Target, a CARD domain-containing protein from the fish group Percomorphaceae: MGNSASAEKLRLARTNFVDKVSDPVLNKLLDELQHVTVLTDAEGEATRAKPRGEKARDLIDMVRKKGAEASSKMIAVFYANDPYLCKELGLNNTDST

Starting binder, an antibody Fv: VH: QVQLQESGPGLVKPSETLSLTCTVSGFSIDQQDWHWVRQAPGKGLEWLGVIVNSLYPKYNTPFTSRLTISVDTSKNQFSLKLSSVTAADTAVYYCARIKFGGSAHWGQGTLVTVSS VL: EIVLTQSPDFQSVTPKEKVTITCRASQSVLNELHWYQQKPDQSPKLLIKHATTLESGIPSRFSGSGSGTDFTLTINSLEAEDAATYYCQQWFQGPVTFGQGTKLEIK

Backbone model:
Amino acid sequence: MGNSASAEKLRLARTNFVDKVSDPVLNKLLDELQHVTVLTDAEGEATRAKPRGEKARDLIDMVRKKGAEASSKMIAVFYANDPYLCKELGLNNTDST
Amino acid sequence: QVQLQESGPGLVKPSETLSLTCTVSGFSIDQQDWHWVRQAPGKGLEWLGVIVNSLYPKYNTPFTSRLTISVDTSKNQFSLKLSSVTAADTAVYYCARIKFGGSAHWGQGTLVTVSS
Amino acid sequence: EIVLTQSPDFQSVTPKEKVTITCRASQSVLNELHWYQQKPDQSPKLLIKHATTLESGIPSRFSGSGSGTDFTLTINSLEAEDAATYYCQQWFQGPVTFGQGTKLEIK
Repeated sequence: MGNSASAEKLRLARTNFVDKVSDPVLNKLLDELQHVTVLTDAEGEATRAKPRGEKARDLIDMVRKKGAEASSKMIAVFYANDPYLCKELGLNNTDST
Repeated sequence: QVQLQESGPGLVKPSETLSLTCTVSGFSIDQQDWHWVRQAPGKGLEWLGVIVNSLYPKYNTPFTSRLTISVDTSKNQFSLKLSSVTAADTAVYYCARIKFGGSAHWGQGTLVTVSS
Repeated sequence: EIVLTQSPDFQSVTPKEKVTITCRASQSVLNELHWYQQKPDQSPKLLIKHATTLESGIPSRFSGSGSGTDFTLTINSLEAEDAATYYCQQWFQGPVTFGQGTKLEIK
């Protein structure tokens, strides 16, 4: 239940993530995902070199394909940096009452 | 209802590590966002950091080298460790649940004094 | 990071008067600006969430307005127990930031 849900959340959010995430937030995600070893340095550098839309697409697809643990970490890193967009995309629904 | 309570030593010597625990009751800490905030005497609120989704810690920039926030889900607790303290770290320390979308739960606060 | 600047830092007020406190964000936070009251030796208490929504149990003399970068907390008829320090706070975008605080005292 828990692990596969994170990768599925990223899959469902993919189009809106690519459309809406800003380049400054993407760069923070790349830095922090490298720090927590979800991305290798090579993966981070290759992705960072791309234009915003392609950068966003490659990041979310690469992390989702790395599995549930990587996906959960990306969602947490994203929320820490841009909680408004993260909630808008349905990625971290800790706000339920 | 959610209740948060800080615990730990009220006196810490300079250069040592300040260690606090927040015990959460009435709510599971798993998959939630847990914050530490402090307030030096007579000063404003200073955000220290968060552990997001009980998984990813993010620290305020001045504290990145000294601060560790962690979770123990089996005890329903989260913790703060601040290394290499000085008198400037004397403050009331609060644990809090600050959430996007509208409510915050705060502990009562615990004064930590850094003194020889 | 989003800096929140409150005004005034301090205000001496008379009961029954209308009091306004402002908070300016260094960039838009939409409506994701929250107000807290802190009395001496107490934890902060949430008053208003999302710029305008009064938290349950808070007296109706408190109100909030604004969006984007300019926000106002209003106390329409000040009572003695409203003597406190007031903070604005955002987590529209990390890191979490607070305003520097506005202290209200009774004349």

The site is largely helical and centres on target residues 72 to 87, with E32 and V36 alongside. Binder residues carry H: for the heavy chain or L: for the light chain, target residues have no prefix, and numbering is sequential along each chain. All structures and binding effects here, however plausible, are computed rather than measured.

## Trial 1

H:Y56T is paired with L:F92W. H:Y56, in CDR-H2, hydrogen-bonds to E32 and lies against V36, A76, V77 and A80, while L:F92, in CDR-L3, contacts Y84. The predicted verdict is a large loss. No reliable binding arrangement emerges. Threonine is probably too short to cover the tyrosine's patch, although the bulkier tryptophan may contribute.

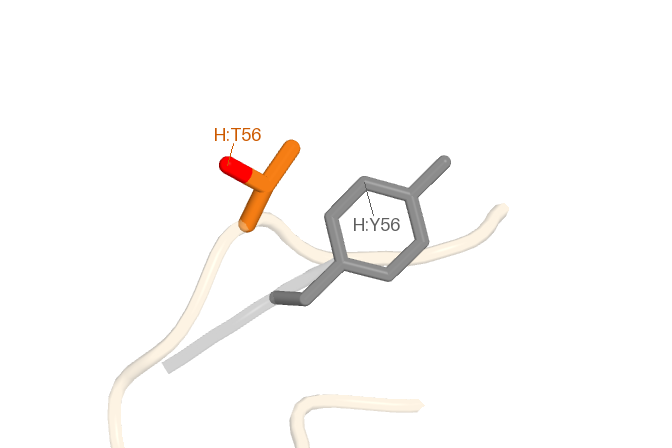
Overlay at H:Y56T, with the old side chain gray and the new orange; target residues, blue in other close-ups, are too distant to draw. The close-ups each come from a single predicted structure, whose polar contacts are dashed; the text counts only contacts that most of the models share.

## Trial 2

H:V52I enlarges a CDR-H2 valine that sits against A76, Y79 and A80, and L:F92Y adds a hydroxyl to the ring beside Y84. The prediction is sharply reduced binding. The binder cannot be placed with confidence. Crowding at H:52 is possible, but this pair does not separate the two effects.

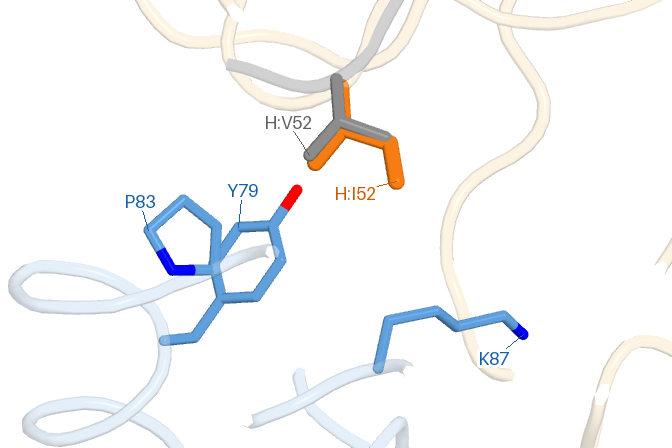
Overlay at H:V52I, with Y79, P83 and K87.

## Trial 3

H:K58Y replaces a CDR-H2 lysine that forms a salt bridge with E32, touches A80 and hydrogen-bonds to N81. L:F92V removes the ring beside Y84. The pair is likely a setback. H:Y58 keeps the A80 and N81 contacts but loses the salt bridge, and L:V92 only grazes D82, P83 and Y84. Losing either the charge pair or the aromatic packing could explain the decline.

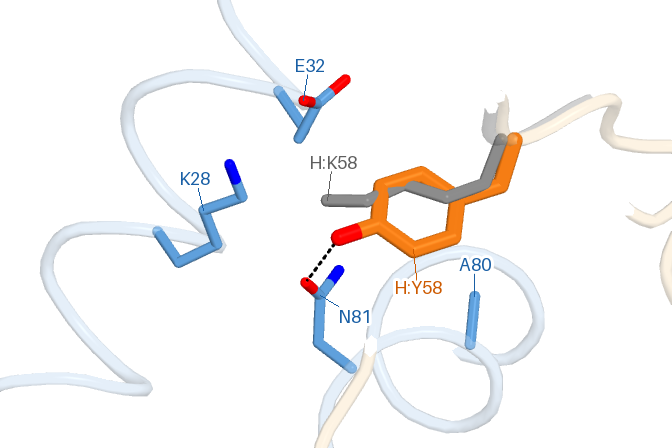
H:K58Y, with K28, E32, A80 and N81.

## Trial 4

H:Y56M and H:K58R alter both residues that bond to E32. Together they are expected to lower affinity greatly. The complex has no dependable model. Arginine keeps the positive charge, so suspicion falls more on exchanging a flat ring for flexible methionine, though neither change is tested alone.

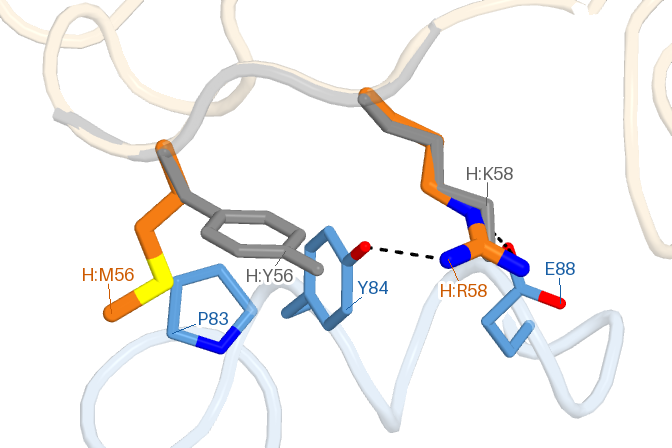
Overlay at H:Y56M and H:K58R, with P83, Y84 and E88.

## Trial 5

H:K99E reverses a CDR-H3 charge next to D95. L:G94I adds a branched side chain where the CDR-L3 backbone hydrogen-bonds to the backbone of N81. Computation predicts much weaker binding. The new contacts are uncertain, but glutamate might repel D95, and isoleucine might obstruct the close approach of the backbones.

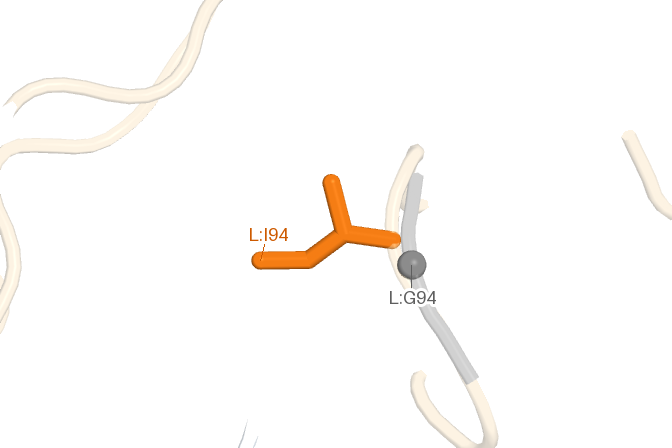
Overlay at L:G94I, with no target residue near enough to draw.

## Trial 6

L:W91V shrinks a CDR-L3 residue resting on Y79 and P83, and L:G94Q replaces the glycine bonded to N81. This mutant is predicted to bind far less avidly than the running best. Its position on the target is unresolved. Valine offers much less surface than tryptophan, and glutamine may disfavor a loop shape that glycine allows.

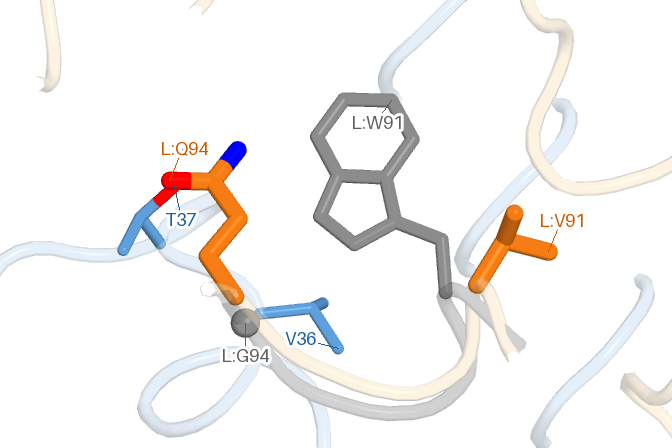
Overlay at L:G94Q and L:W91V, with V36 and T37.

## Trial 7

L:G94Q, at the N81 contact, now accompanies H:G102R, at a CDR-H3 position with no consistent target contact. The computed verdict is a heavy loss. No trustworthy arrangement is found. All three trials replacing L:G94 fare badly, which suggests a need for glycine, although each includes a second change.

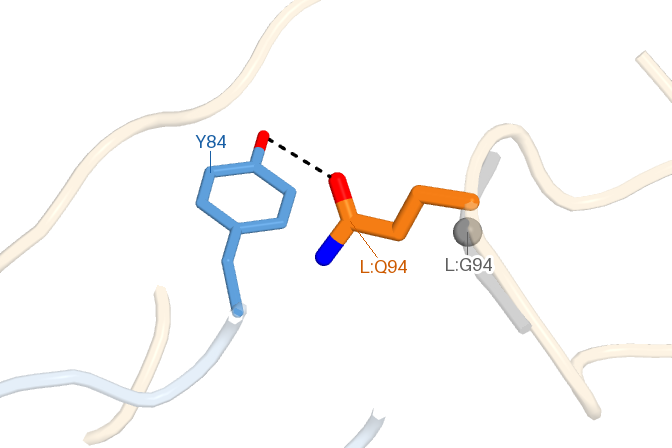
Overlay at L:G94Q, with Y84.

## Trial 8

H:G101S alters a CDR-H3 glycine that makes no lasting target contact, and L:F92Y modifies the ring against Y84. The prediction is enhanced binding, and this design replaces the start as the running best. H:S101 brushes D95, L:Y92 stays against Y84, and H:K58 adds packing against E32. These small differences do not clearly explain the gain. Since tyrosine is acceptable at L:92, H:V52I becomes the likelier cause of the loss in trial 2.

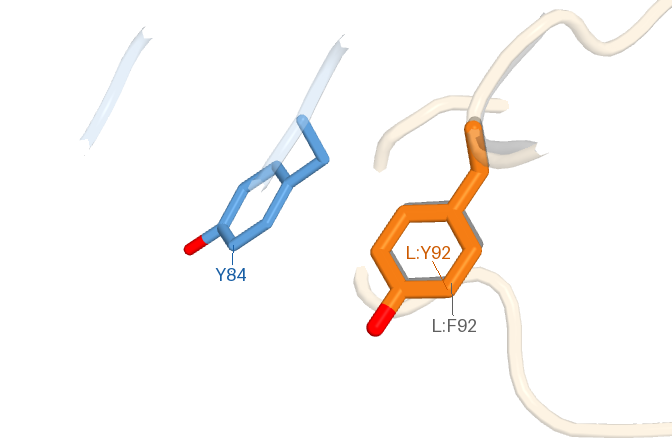
L:F92Y, with Y84.

## Trial 9

H:Y56N puts a small polar residue in place of the ring spanning E32, V36, A76, V77 and A80. H:F100W enlarges a CDR-H3 ring touching P83, Y84 and K87. The combination is likely a major setback. Modelling yields no credible interface. As with threonine and methionine, removal of the H:56 ring is a plausible cause, though tryptophan may also fit poorly.

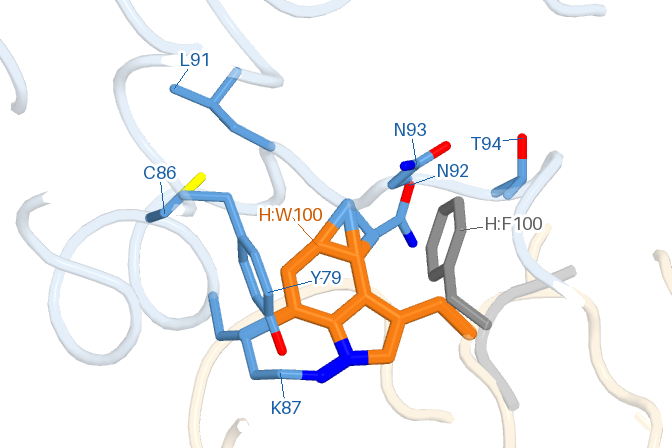
Overlay at H:F100W, with target residues including Y79, K87 and N92.

## Trial 10

H:F100E exchanges the ring against P83, Y84 and K87 for an acid. L:L30K replaces a CDR-L1 leucine that touches Y84. These changes are expected to raise affinity, and both enter the running best. H:E100 hydrogen-bonds to Y79 and lies against P83 and K87, while L:K30 retains the Y84 contact. Elsewhere, H:N53 gains a hydrogen bond to N93. A carboxylate plausibly suits a spot bordered by a tyrosine and a lysine, but its contribution cannot be separated from that of L:K30.

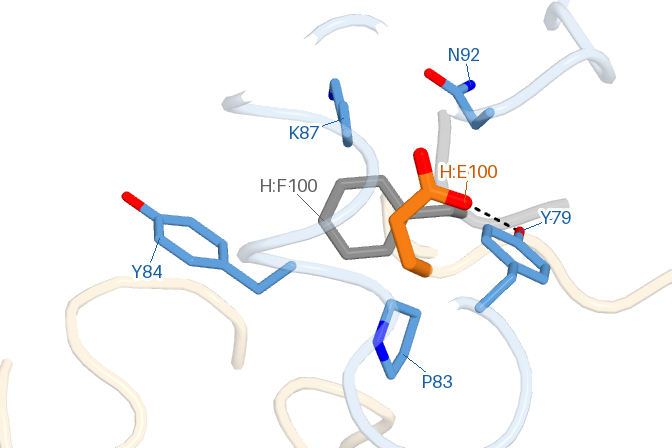
H:F100E, with Y79, P83, Y84, K87 and N92.

## Trial 11

H:Q32N shortens a CDR-H1 residue in slight contact with T94, and L:W91P replaces the tryptophan on Y79 and P83. Binding is computed to weaken severely. The binder's placement is unreliable. Proline removes the broad ring and restricts the backbone, making it the more probable cause, in line with the valine result in trial 6.

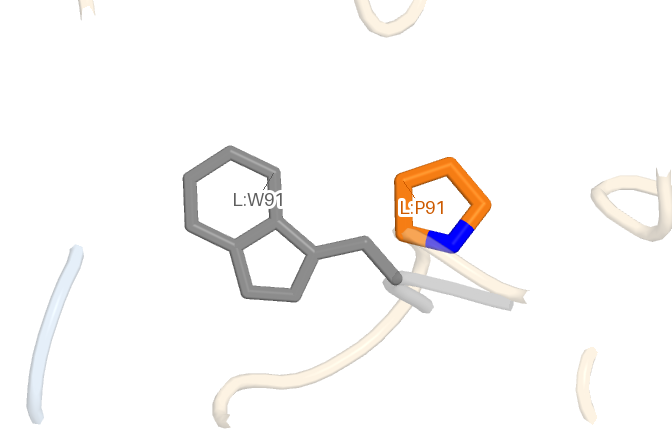
Overlay at L:W91P, with no target residue within drawing range.

## Trial 12

H:V52Y places a large ring where valine meets A76, Y79 and A80. H:E100I replaces the acid that bonds to Y79 and adjoins P83 and K87. By prediction, this mutant should bind much less avidly than the running best. No convincing complex results. Tyrosine may be too bulky against the helix, and isoleucine cannot make a side-chain hydrogen bond.

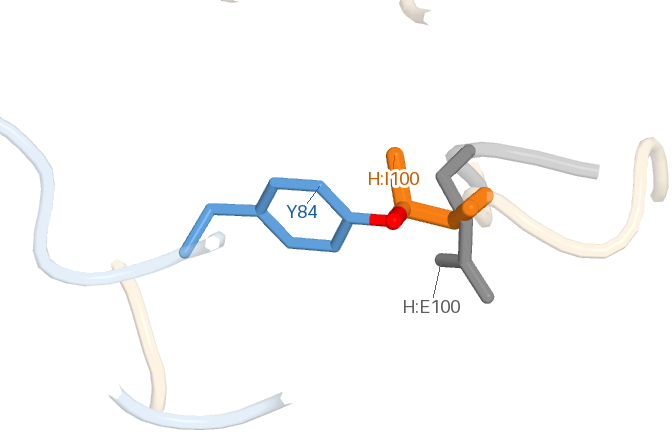
Overlay at H:E100I, with Y84.

## Trial 13

H:V52I, facing A76, Y79 and A80, is combined with L:Q93W, which replaces a CDR-L3 glutamine hydrogen-bonded to D82. The modelled verdict is a large loss. The new contacts cannot be assigned. Extra bulk at H:52 and loss of the polar partner for D82 are both possible causes.

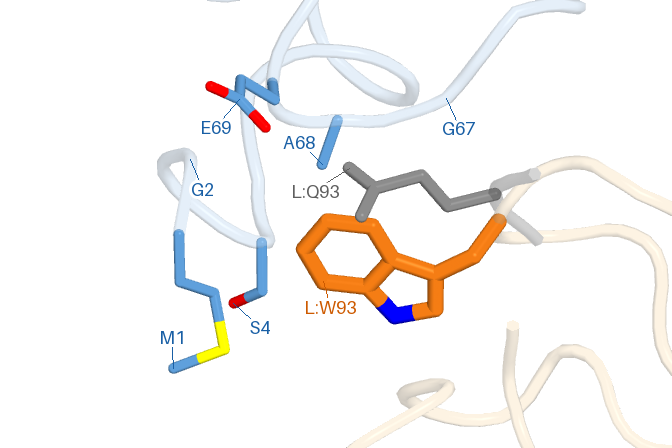
Overlay at L:Q93W, with M1, G2, S4, G67, A68 and E69.

## Trial 14

H:D33N neutralizes a CDR-H1 aspartate against Y79, and L:K30R exchanges one basic residue for another beside Y84. The prediction is essentially unaltered binding, so neither is kept. H:N33 adds a hydrogen bond to Y79, and L:R30 maintains the Y84 contact. The added bond may merely repay the cost of taking polar groups out of water.

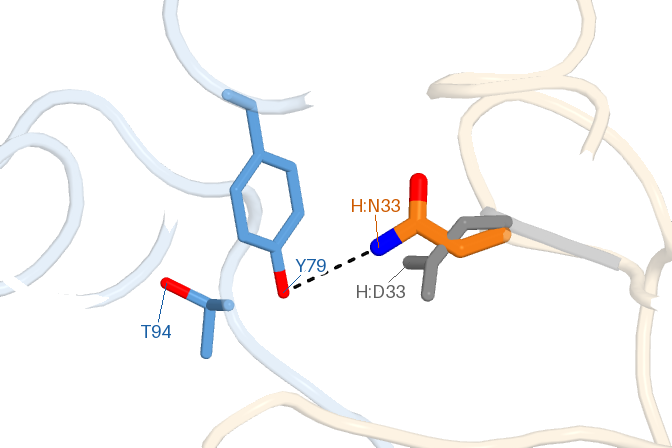
H:D33N, with Y79 and T94.

## Trial 15

H:D33A trims the aspartate resting on Y79, and H:K99T shortens a lysine that now hydrogen-bonds to the same tyrosine. The pair is likely an improvement and joins the running best. H:A33 still contacts Y79, whereas H:T99 hardly reaches it. H:E100 gains a backbone hydrogen bond to Y79, L:W91 reaches A80, and L:Q93 reaches V25, although the bond from H:N53 to N93 disappears. Smaller, uncharged side chains may let the neighboring loops settle around Y79.

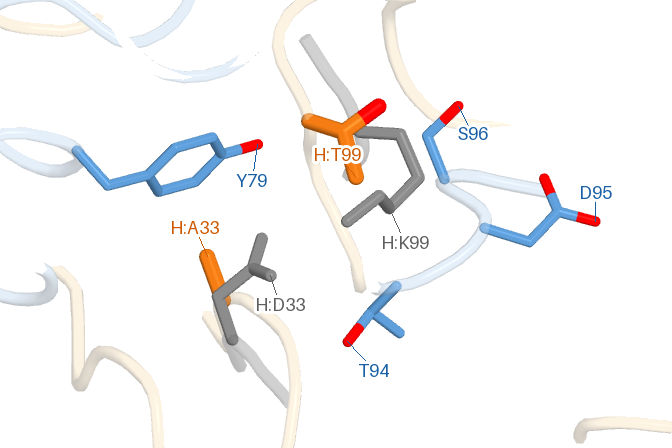
H:K99T and H:D33A, with Y79, T94, D95 and S96.

## Trial 16

H:L55Y enlarges a CDR-H2 leucine touching S72, and H:Y56F removes the hydroxyl from the tyrosine bonded to E32. The changes are expected to leave affinity about the same, and the running best stands. H:Y55 contacts V36 and K73. H:F56 loses the hydrogen bond but still covers E32, V36, V77 and A80. The ring therefore seems to matter more than its hydroxyl, unless H:Y55 is compensating.

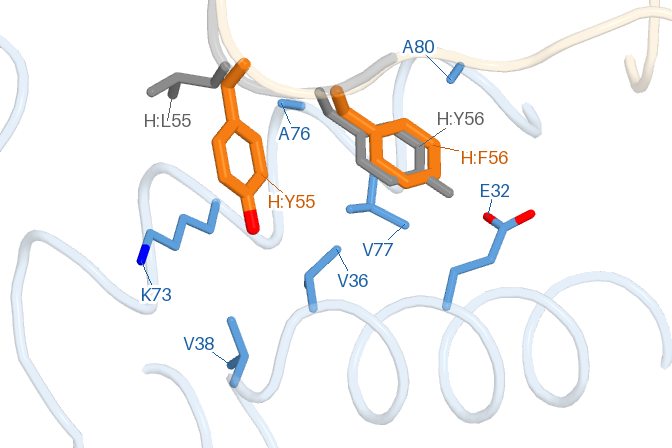
H:Y56F and H:L55Y, with E32, V36, K73, V77 and A80 among the target residues.

## Trial 17

H:V52I enlarges the valine on A76, Y79 and A80. H:E100F restores phenylalanine where glutamate hydrogen-bonds to Y79 and now forms a salt bridge with K87. Computation predicts weaker binding, and neither change is kept. H:I52 holds the valine's contacts, so isoleucine can be accommodated, although H:A33 loses touch with Y79. H:F100 meets P83 and K87 without the polar bonds, whose absence probably contributes to the loss.

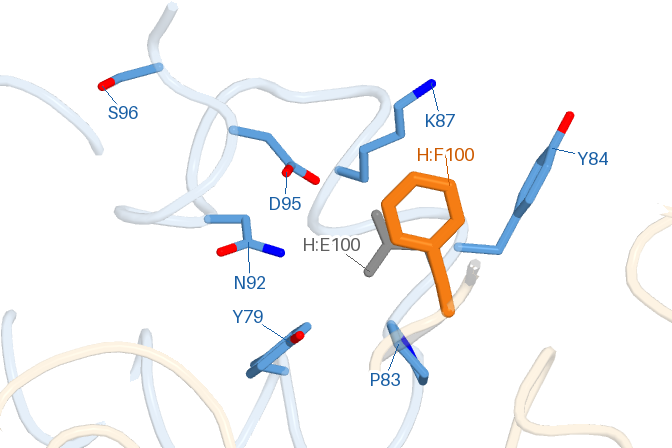
H:E100F, with target residues including Y79, P83, Y84 and K87.

## The resulting design

The overall best is the design from trial 15: VH: QVQLQESGPGLVKPSETLSLTCTVSGFSIDQQAWHWVRQAPGKGLEWLGVIVNSLYPKYNTPFTSRLTISVDTSKNQFSLKLSSVTAADTAVYYCARITESGSAHWGQGTLVTVSS VL: EIVLTQSPDFQSVTPKEKVTITCRASQSVKNELHWYQQKPDQSPKLLIKHATTLESGIPSRFSGSGSGTDFTLTINSLEAEDAATYYCQQWYQGPVTFGQGTKLEIK

It carries H:D33A, H:K99T, H:F100E, H:G101S, L:L30K and L:F92Y. It is predicted to bind far better than the start, with a confidently modelled interface.

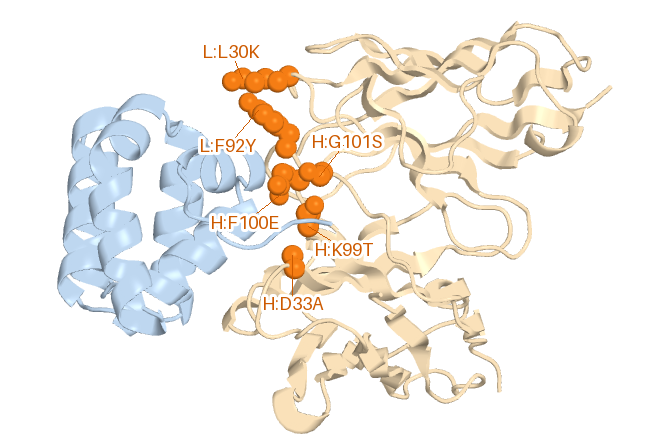
The whole final complex, with the target pale blue, the binder pale orange and side chains that differ from the start as orange spheres.

## What the target wants

Because every change comes in a pair, preferences at single positions are inferences. In CDR-H2, the predictions favor a compact valine at H:52 against A76, Y79 and A80, an aromatic ring at H:56 over V36, V77 and A80, and lysine at H:58 opposite E32. Around Y79, they favor small, uncharged residues at H:33 and H:99, with glutamate at H:100 bonding to both Y79 and K87.

In the light chain, they favor tryptophan at L:91 on Y79 and P83, tyrosine at L:92 on Y84, glutamine at L:93 for D82, and glycine at L:94 beside the N81 backbone. L:30 appears to accept lysine or arginine against Y84.

The predictions argue against enlarging H:52 or L:94, removing the rings at H:56 or L:91, and giving up the charged partners of E32 and K87.